Editing a nanobody against a bacterial retroviral aspartyl protease

Target protease sequence: MGTFHVKFTIRNPANPERSLHLEGLVDSGAHFTQVPMTLLEQIGLIPFGTRRVQYADGTVISKPVASAEIQIGDEVTPTVILCGGPSDLILLGAFTLEGLNLGVDPVRKTLVPLIAPQA

Starting nanobody sequence: QVQLVESGGGVVQTGDSLMLSCTVSGHTSDDVFEGWFRQTPRKQREFVAAIFKKGNATIYGNSVKGRFTVSRDNAKNMVYLRMNSLKPEDTAVYFCAVLEDEKKKVFKEEDYKYWGQGTQVTVSS

Modelled complex:
């Protein structure tokens, strides 16, 4: 319950000529959006650093991260992307969704508008 | 050995839609891109679109973004290119191709190993 796929567009702001159109899993446990590195390279994205992330079993690893724009519908946000290996899932993470003013309806398995508090 | 056969080309009018099909025969891994290129007499083959065989990623060339959609039918092992709002500039021979090395670039024609023979699309004014 609570997982579903969403289509989104990812762009390299430095080279916006090509867009990568992905279908990613919305998972309430994922903080960062994750995309396999081989796909990110298709639009010229390269890592700028690393982030340590913790999985449900307590394992902590460092993963490369890149900066990208993500668009869903009319909403666009800059976001950090974890660069995954070739078998990693494409995940649409909470950090990115919050930047798009989107929340998750886990019962209807859809994204919904979310007005974030600012104070 | 992989074989590709395009179909669905023809003569249409500006503003029309057309769907091309590519039948993929033979065995490929699931970790390949299946792409469409087009060729006019004056240019190298131009990248049009590609889909990752698993169906979770598509990439479009800038000249067709918003008008064309690439998709596949896994049961029939077919790749489709839906072309909407066609313009005379879309007139070309359209080729289906397979990129077997995921470390290579979908937009570089020289990286593709298998090619179909092409299907002609002509868009009249």
């Amino acid at each position: 319950m609570g997982t579903f796929h969403v289509k989104f567009t990812i762009r390299n702001p430095a080279n916006p000529e090509r867009s990568l159109h992905l279908e990613g899993l919305v998972d309430s446990g994922a903080h960062f959006t994750q995309v396999p590195m081989t796909l990110l390279e298709q639009i010229g994205l390269i890592p700028f650093g690393t982030r340590r992330v913790q999985y449900a079993d307590g394992t902590v690893i460092s993963k490369p991260v890149a900066s990208a724009e993500i668009q869903i519908g009319d909403e666009v946000t800059p976001t950090v992307i974890l660069c995954g290996g070739p078998s990693d899932l494409i995940l649409l993470g909470a950090f990115t969704l919050e930047g798009l003013n989107l929340g998750v309806d886990p019962v209807r398995k859809t994204l919904v508008p979310l007005i974030a508090p600012q104070a | 050995q992989v074989q590709l056969v395009e179909s669905g080309g023809g003569v249409v009018q500006t503003g029309d839609s057309l769907m091309l099909s590519c039948t993929v025969s033979g065995h490929t891994s699931d970790d390949v891109f299946e792409g469409w290129f087009r060729q006019t007499p004056r240019k190298q083959r131009e990248f049009v679109a590609a889909i990752f065989k698993k169906g979770n990623a598509t990439i479009y060339g800038n000249s067709v973004k918003g008008r064309f959609t690439v998709s596949r039918d896994n049961a029939k092992n077919m790749v489709y290119l839906r072309m909407n709002s066609l313009k005379p500039e879309d007139t070309a021979v359209y080729f289906c191709a397979v990129l077997e090395d995921e470390k290579k670039k979908v937009f570089k024609e020289e990286d593709y190993k298998y090619w179909g023979q092409g299907t002609q699309v002509t868009v009249s004014s």

The target site includes a loop and strand from Glu17 to Leu22, a helix bearing Thr38, Leu39, Glu41, Gln42 and Ile43, and nearby Pro36, Pro86 and Ile90. Numbering is sequential along each chain, following no antibody scheme. Every structure and effect on binding here comes from computation rather than experiment. Each round edits the parent, the best binder so far.

Round 1. Problem: The starting nanobody has no reliable placement on the target, so its contacts are unknown. What does Asn56Pro in CDR2 do? Solution: It is predicted to diminish binding. The variant cannot be placed either, leaving the cause unclear.

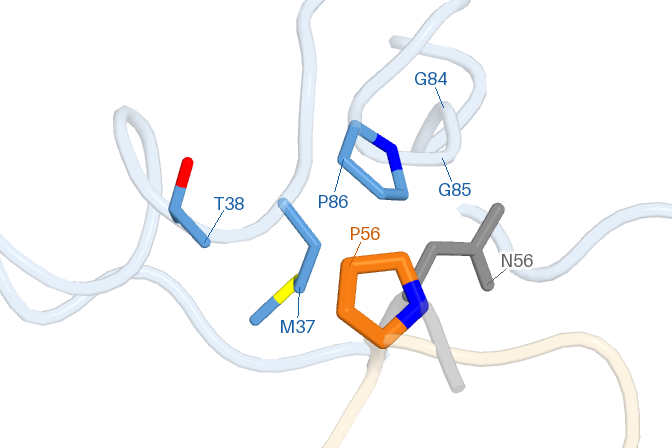
Asn56Pro near target Met37, Thr38 and Pro86, with the parent overlaid on the variant's pose, the old side chain gray, the new one orange and target residues blue. Only one of the repeated predictions is pictured each time, with dashes for its possible hydrogen bonds; some don't hold up in repeat predictions, and the text doesn't count them.

Round 2. Problem: How does Lys105Leu fare in CDR3, where the lysine has no known partner? Solution: It is computed to be unfavorable in this parent. The pose remains uncertain, so no contact explains why.

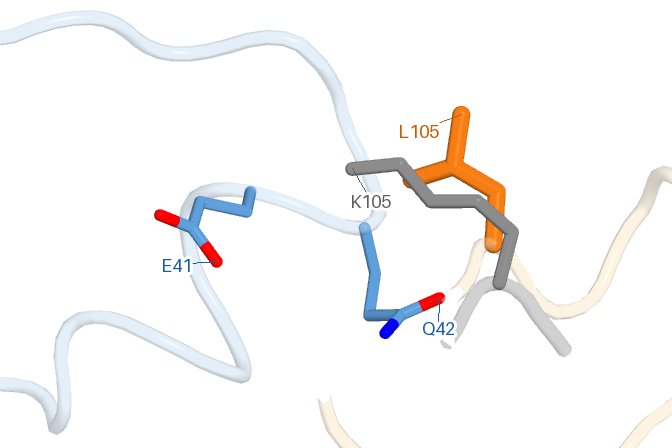
Lys105Leu beside target Glu41 and Gln42.

Round 3. Problem: What follows from Gly55Leu+Glu102Pro+Phe107Tyr, at CDR2 and CDR3 positions without known contacts? Solution: The trio is predicted to boost binding greatly and becomes the parent. A credible pose appears: Leu55 rests against target Ile90, Tyr107 meets target Arg18, and Pro102 grazes target Thr38 and Gln42. Added nonpolar contact and stiffer loops may help, but no edit can be credited alone.

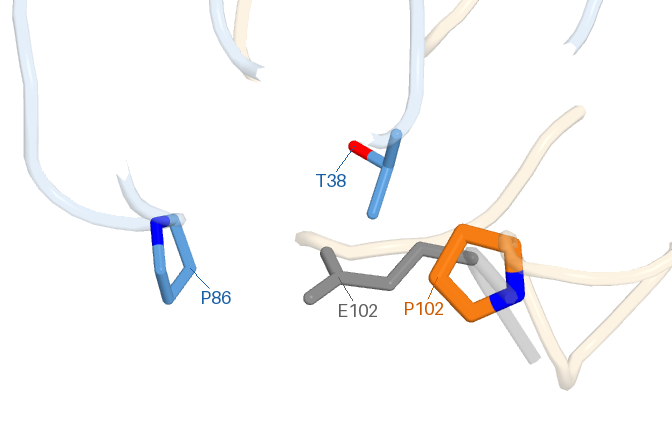
Glu102Pro near target Thr38 and Pro86.

Round 4. Problem: CDR3's Lys103 only brushes target Thr38. What does Lys103Tyr do? Solution: It is predicted to be harmless, with no real gain, so the parent stays. The ring lies against target Thr38, and binder Asn62 gains a hydrogen bond to target Glu17, apparently to little net effect.

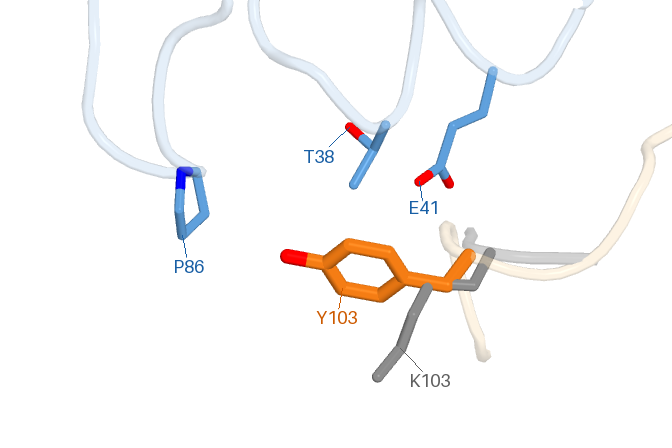
Lys103Tyr with target Thr38, Glu41 and Pro86.

Round 5. Problem: CDR1's Phe33 sits against target Leu39 and Gln42. What happens when Phe33Tyr adds a hydroxyl? Solution: The edit is predicted to destabilize the complex. Tyrosine keeps target Gln42 but loses Leu39, suggesting that a polar tip fits poorly beside this hydrophobic spot.

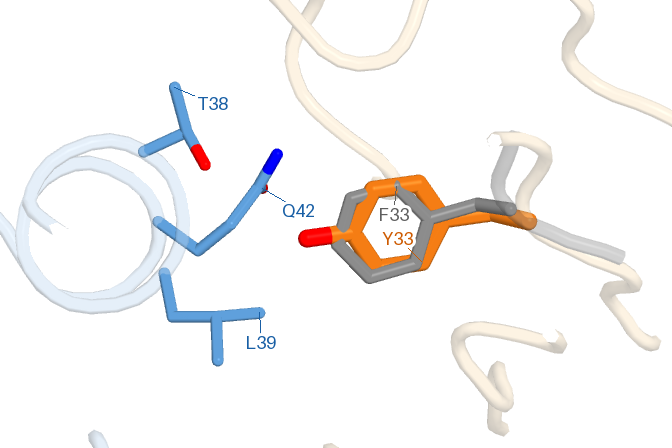
Phe33Tyr beside target Thr38, Leu39 and Gln42.

Round 6. Problem: Phe33 contacts target Leu39 and Gln42, while CDR2's Ile59 contacts target Leu20. How does Phe33Tyr+Ile59Tyr fare? Solution: The variant is predicted to bind more weakly. It docks differently, with Tyr59 against target Lys63 and Pro64, and Tyr33 skimming target Met37, Gly85 and Pro86. The original arrangement may not accommodate the larger pair.

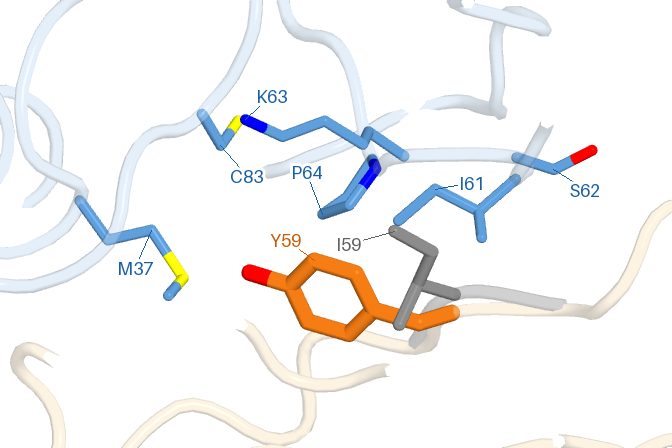
Ile59Tyr near target Lys63 and Pro64, with the parent overlaid on the variant's pose.

Round 7. Problem: Phe33 meets target Leu39 and Gln42, Leu55 meets target Ile90, and Tyr107 meets target Arg18. What comes of Phe33Tyr+Leu55Ile+Tyr107Leu? Solution: It is computed to be strongly unfavorable. No dependable pose remains, perhaps because packing changes in all three CDRs at once.

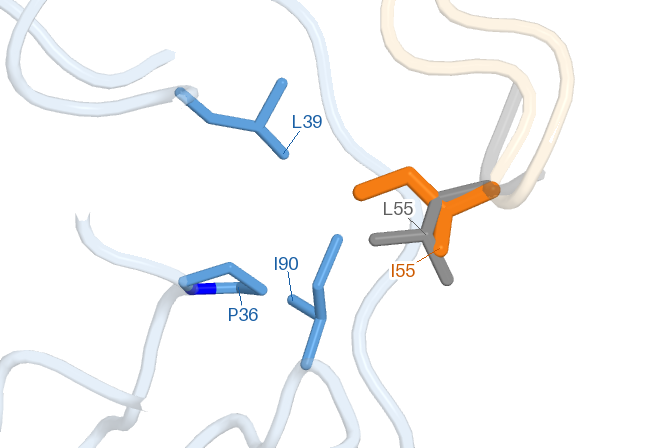
Leu55Ile overlaid on the parent's pose, near target Pro36, Leu39 and Ile90.

Round 8. Problem: Leu55 and Ala57 in CDR2 touch target Ile90 and Leu39 respectively, and Pro102 grazes target Thr38 and Gln42. What about Leu55Met+Ala57Ile+Pro102Leu? Solution: The set is predicted to diminish binding sharply. The binder's placement becomes uncertain; crowding at position 57 or loss of proline's rigidity could contribute.

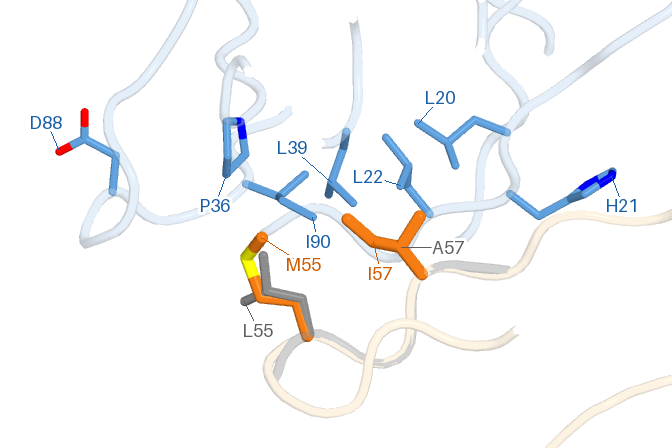
Ala57Ile+Leu55Met overlaid on the parent's pose, near target Leu20, Leu22, Leu39 and Ile90.

Round 9. Problem: Phe33 contacts target Leu39 and Gln42, Asn56 brushes target His21, and Ile59 contacts target Leu20. What does Phe33Gly+Asn56Asp+Ile59Ser do? Solution: It is predicted to be harmful. Gly33 holds no lasting contact. Asp56 pairs backbones with target Glu23, bringing two negative charges together, and Ser59 hydrogen-bonds to target Ser19's backbone. Binder Leu55 shifts from target Ile90 to Leu39, and binder Phe52 gains target Gln42, but binder Lys54 and Lys65 lose hydrogen bonds to the target backbone. The losses and repulsion plausibly outweigh the gains.

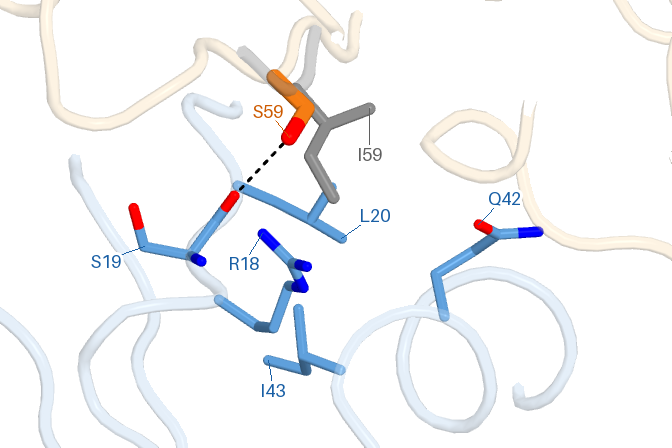
Ile59Ser with target Arg18, Ser19 and Leu20.

Round 10. Problem: In CDR3, the backbones of Lys104 and Val106 hydrogen-bond to target Gln42, which the valine also leans on, and Lys105 bonds to target Glu41's backbone. How does Lys104Ser+Lys105His+Val106Tyr fare? Solution: It is predicted to destabilize the complex severely. No reliable pose emerges. Backbone bonds depend on loop shape, which these side chains may disturb.

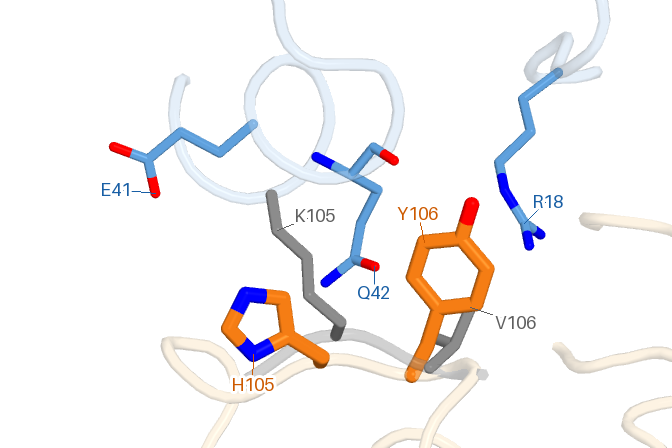
Val106Tyr+Lys105His overlaid on the parent's pose, near target Arg18, Glu41 and Gln42.

Round 11. Problem: Leu55 rests on target Ile90. What is the effect of Leu55Arg? Solution: The variant is predicted to bind much more weakly. Arginine lies against target Pro36 and hydrogen-bonds to the backbones of target Pro86 and Asp88, while binder Lys54 loses its bond to that same Pro86. The new bonds probably cannot repay the cost of putting a charge on a nonpolar patch.

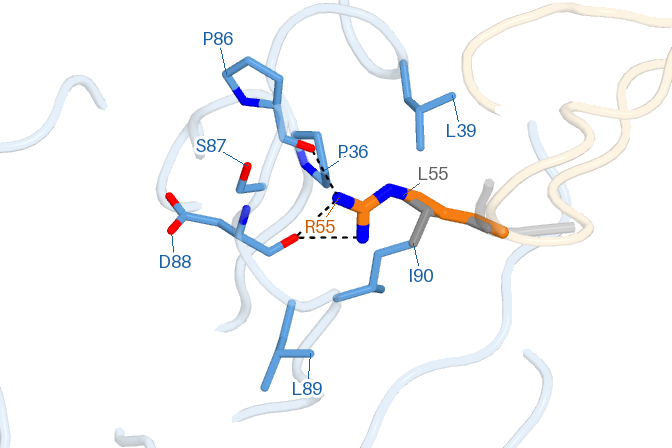
Leu55Arg among target Pro36, Pro86, Asp88 and Ile90.

Round 12. Problem: In CDR2, Ala57 touches target Leu39, and Thr58 pairs backbones with target His21. What follows from Ala57Val+Thr58Val? Solution: The pair is computed to be highly unfavorable. As in round 8, a larger residue 57 accompanies an uncertain pose. Extra bulk may push the paired backbones apart, though neither round isolates it.

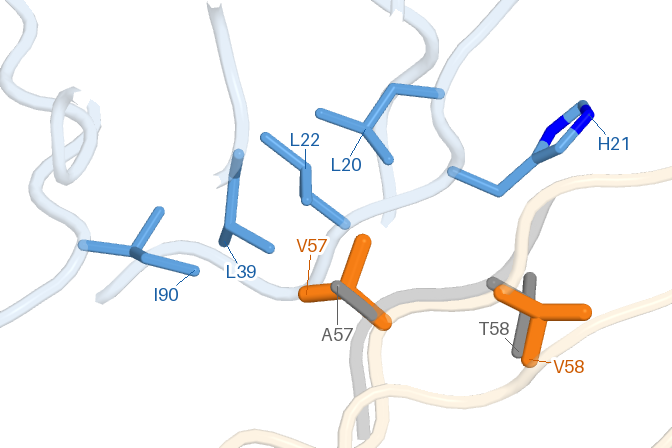
Ala57Val+Thr58Val overlaid on the parent's pose, near target His21, Leu22 and Leu39.

Round 13. Problem: CDR2's Phe52 lies against target Leu39. What does Phe52Tyr do? Solution: It is computed to be neutral, and the parent stays. Tyrosine keeps the same contact, so its hydroxyl seems tolerated but idle.

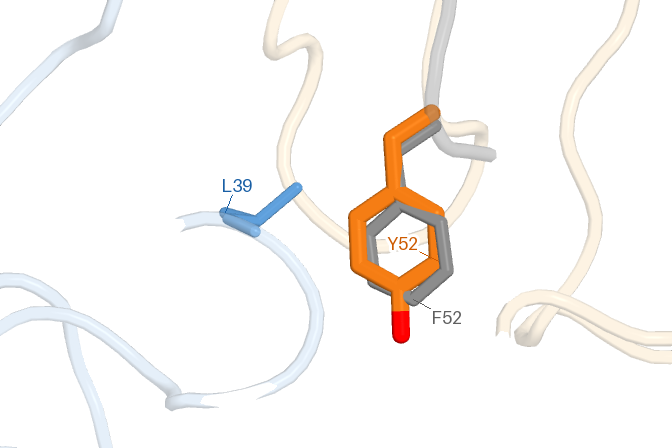
Phe52Tyr beside target Leu39.

Round 14. Problem: Lys103 brushes target Thr38, and Lys105 hydrogen-bonds to target Glu41's backbone. How does Lys103His+Lys105Leu fare? Solution: The pair is predicted to stabilize the complex and is carried forward. His103 settles against target Thr38 and Leu105 against target Gln42, so close packing may suit this helix better than flexible lysines do. Lys105Leu is computed to be unfavorable in round 2, so any benefit from it may require an established pose or His103.

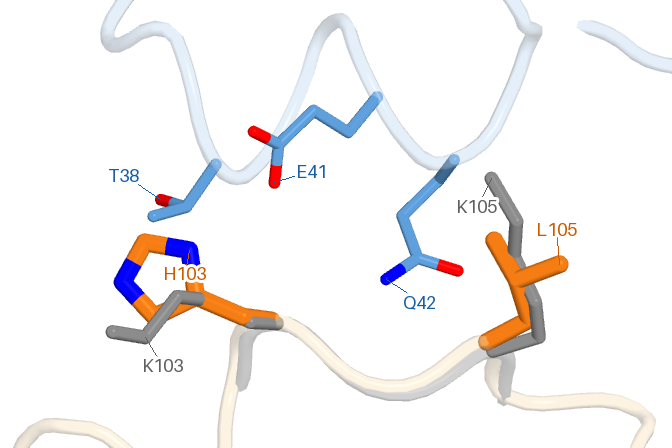
Lys103His+Lys105Leu with target Thr38, Glu41 and Gln42.

Round 15. Problem: Phe52 meets target Leu39, and Tyr107 meets target Arg18. What comes of Phe52Tyr+Tyr107Phe? Solution: The exchange is predicted to be harmless but no help, and is not kept. Both contacts persist, suggesting that the rings matter more than the hydroxyls.

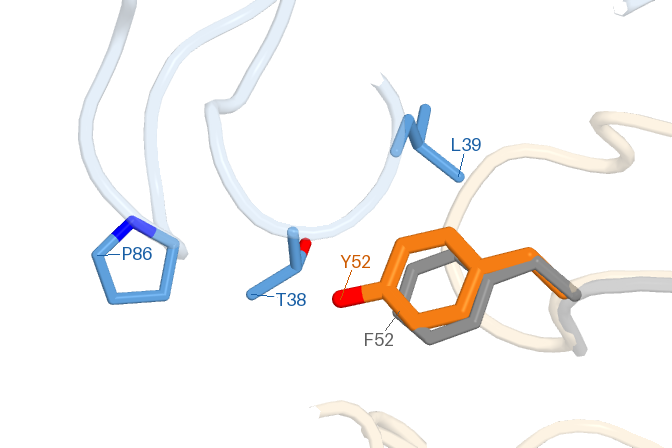
Phe52Tyr near target Thr38, Leu39 and Pro86.

Round 16. Problem: With Phe52 against target Leu39, what does Phe52His do? Solution: The variant is predicted to bind more tightly and becomes the parent. Histidine keeps target Leu39, which binder Leu55 now also reaches, although binder Lys54 loses its bond to target Pro86's backbone. The smaller ring may let the loop settle closer.

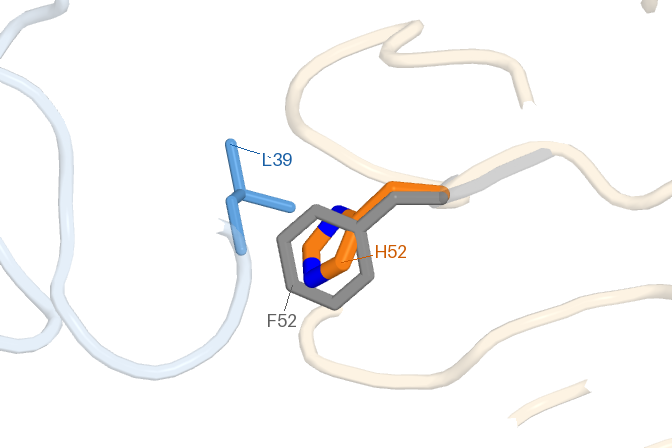
Phe52His beside target Leu39.

The best design overall carries Phe52His+Gly55Leu+Glu102Pro+Lys103His+Lys105Leu+Phe107Tyr. Its interface is modelled with confidence, and it is predicted to bind far more tightly than the starting nanobody.

Final sequence: QVQLVESGGGVVQTGDSLMLSCTVSGHTSDDVFEGWFRQTPRKQREFVAAIHKKLNATIYGNSVKGRFTVSRDNAKNMVYLRMNSLKPEDTAVYFCAVLEDPHKLVYKEEDYKYWGQGTQVTVSS

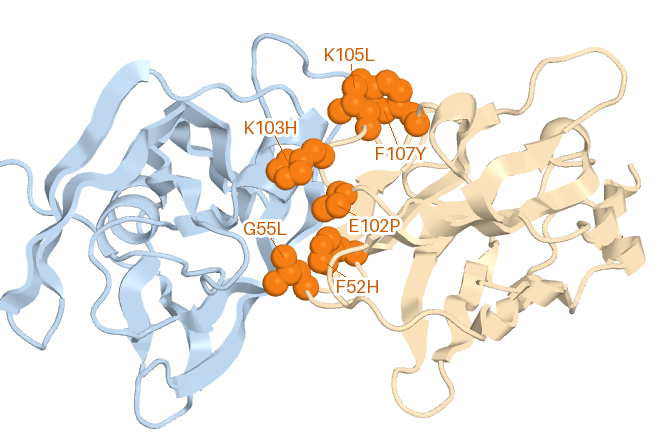
The whole final complex, with the target pale blue, the binder pale orange and side chains that differ from the start as orange spheres.

The predictions favor a mostly nonpolar cluster around target Leu39: phenylalanine at binder position 33, a ring at 52 (histidine is the best of those tried), a small alanine at 57, and leucine at 55, which also covers target Pro36. Alongside, binder Thr58 pairs backbones with target His21, framework Tyr60 rests on that histidine, and framework Asn62 hydrogen-bonds to target Glu17. Binder Ile59 and an aromatic ring at 107 lie against target Arg18.

Along the target helix, the predictions favor a closely fitted CDR3. Binder Pro102 and His103 cover target Thr38, with the histidine hydrogen-bonding to target Glu41. Target Gln42 is held by the binder backbone at 104 and 106 and by the aliphatic side chains of Leu105 and Val106.

The predictions argue against arginine at binder position 55 and tyrosine at 33. Less certainly, since those edits come in groups, they also disfavor enlarging position 57 or replacing 104 through 106 together. Extra hydrogen bonds alone do not ensure better predicted binding, especially when they cost hydrophobic packing.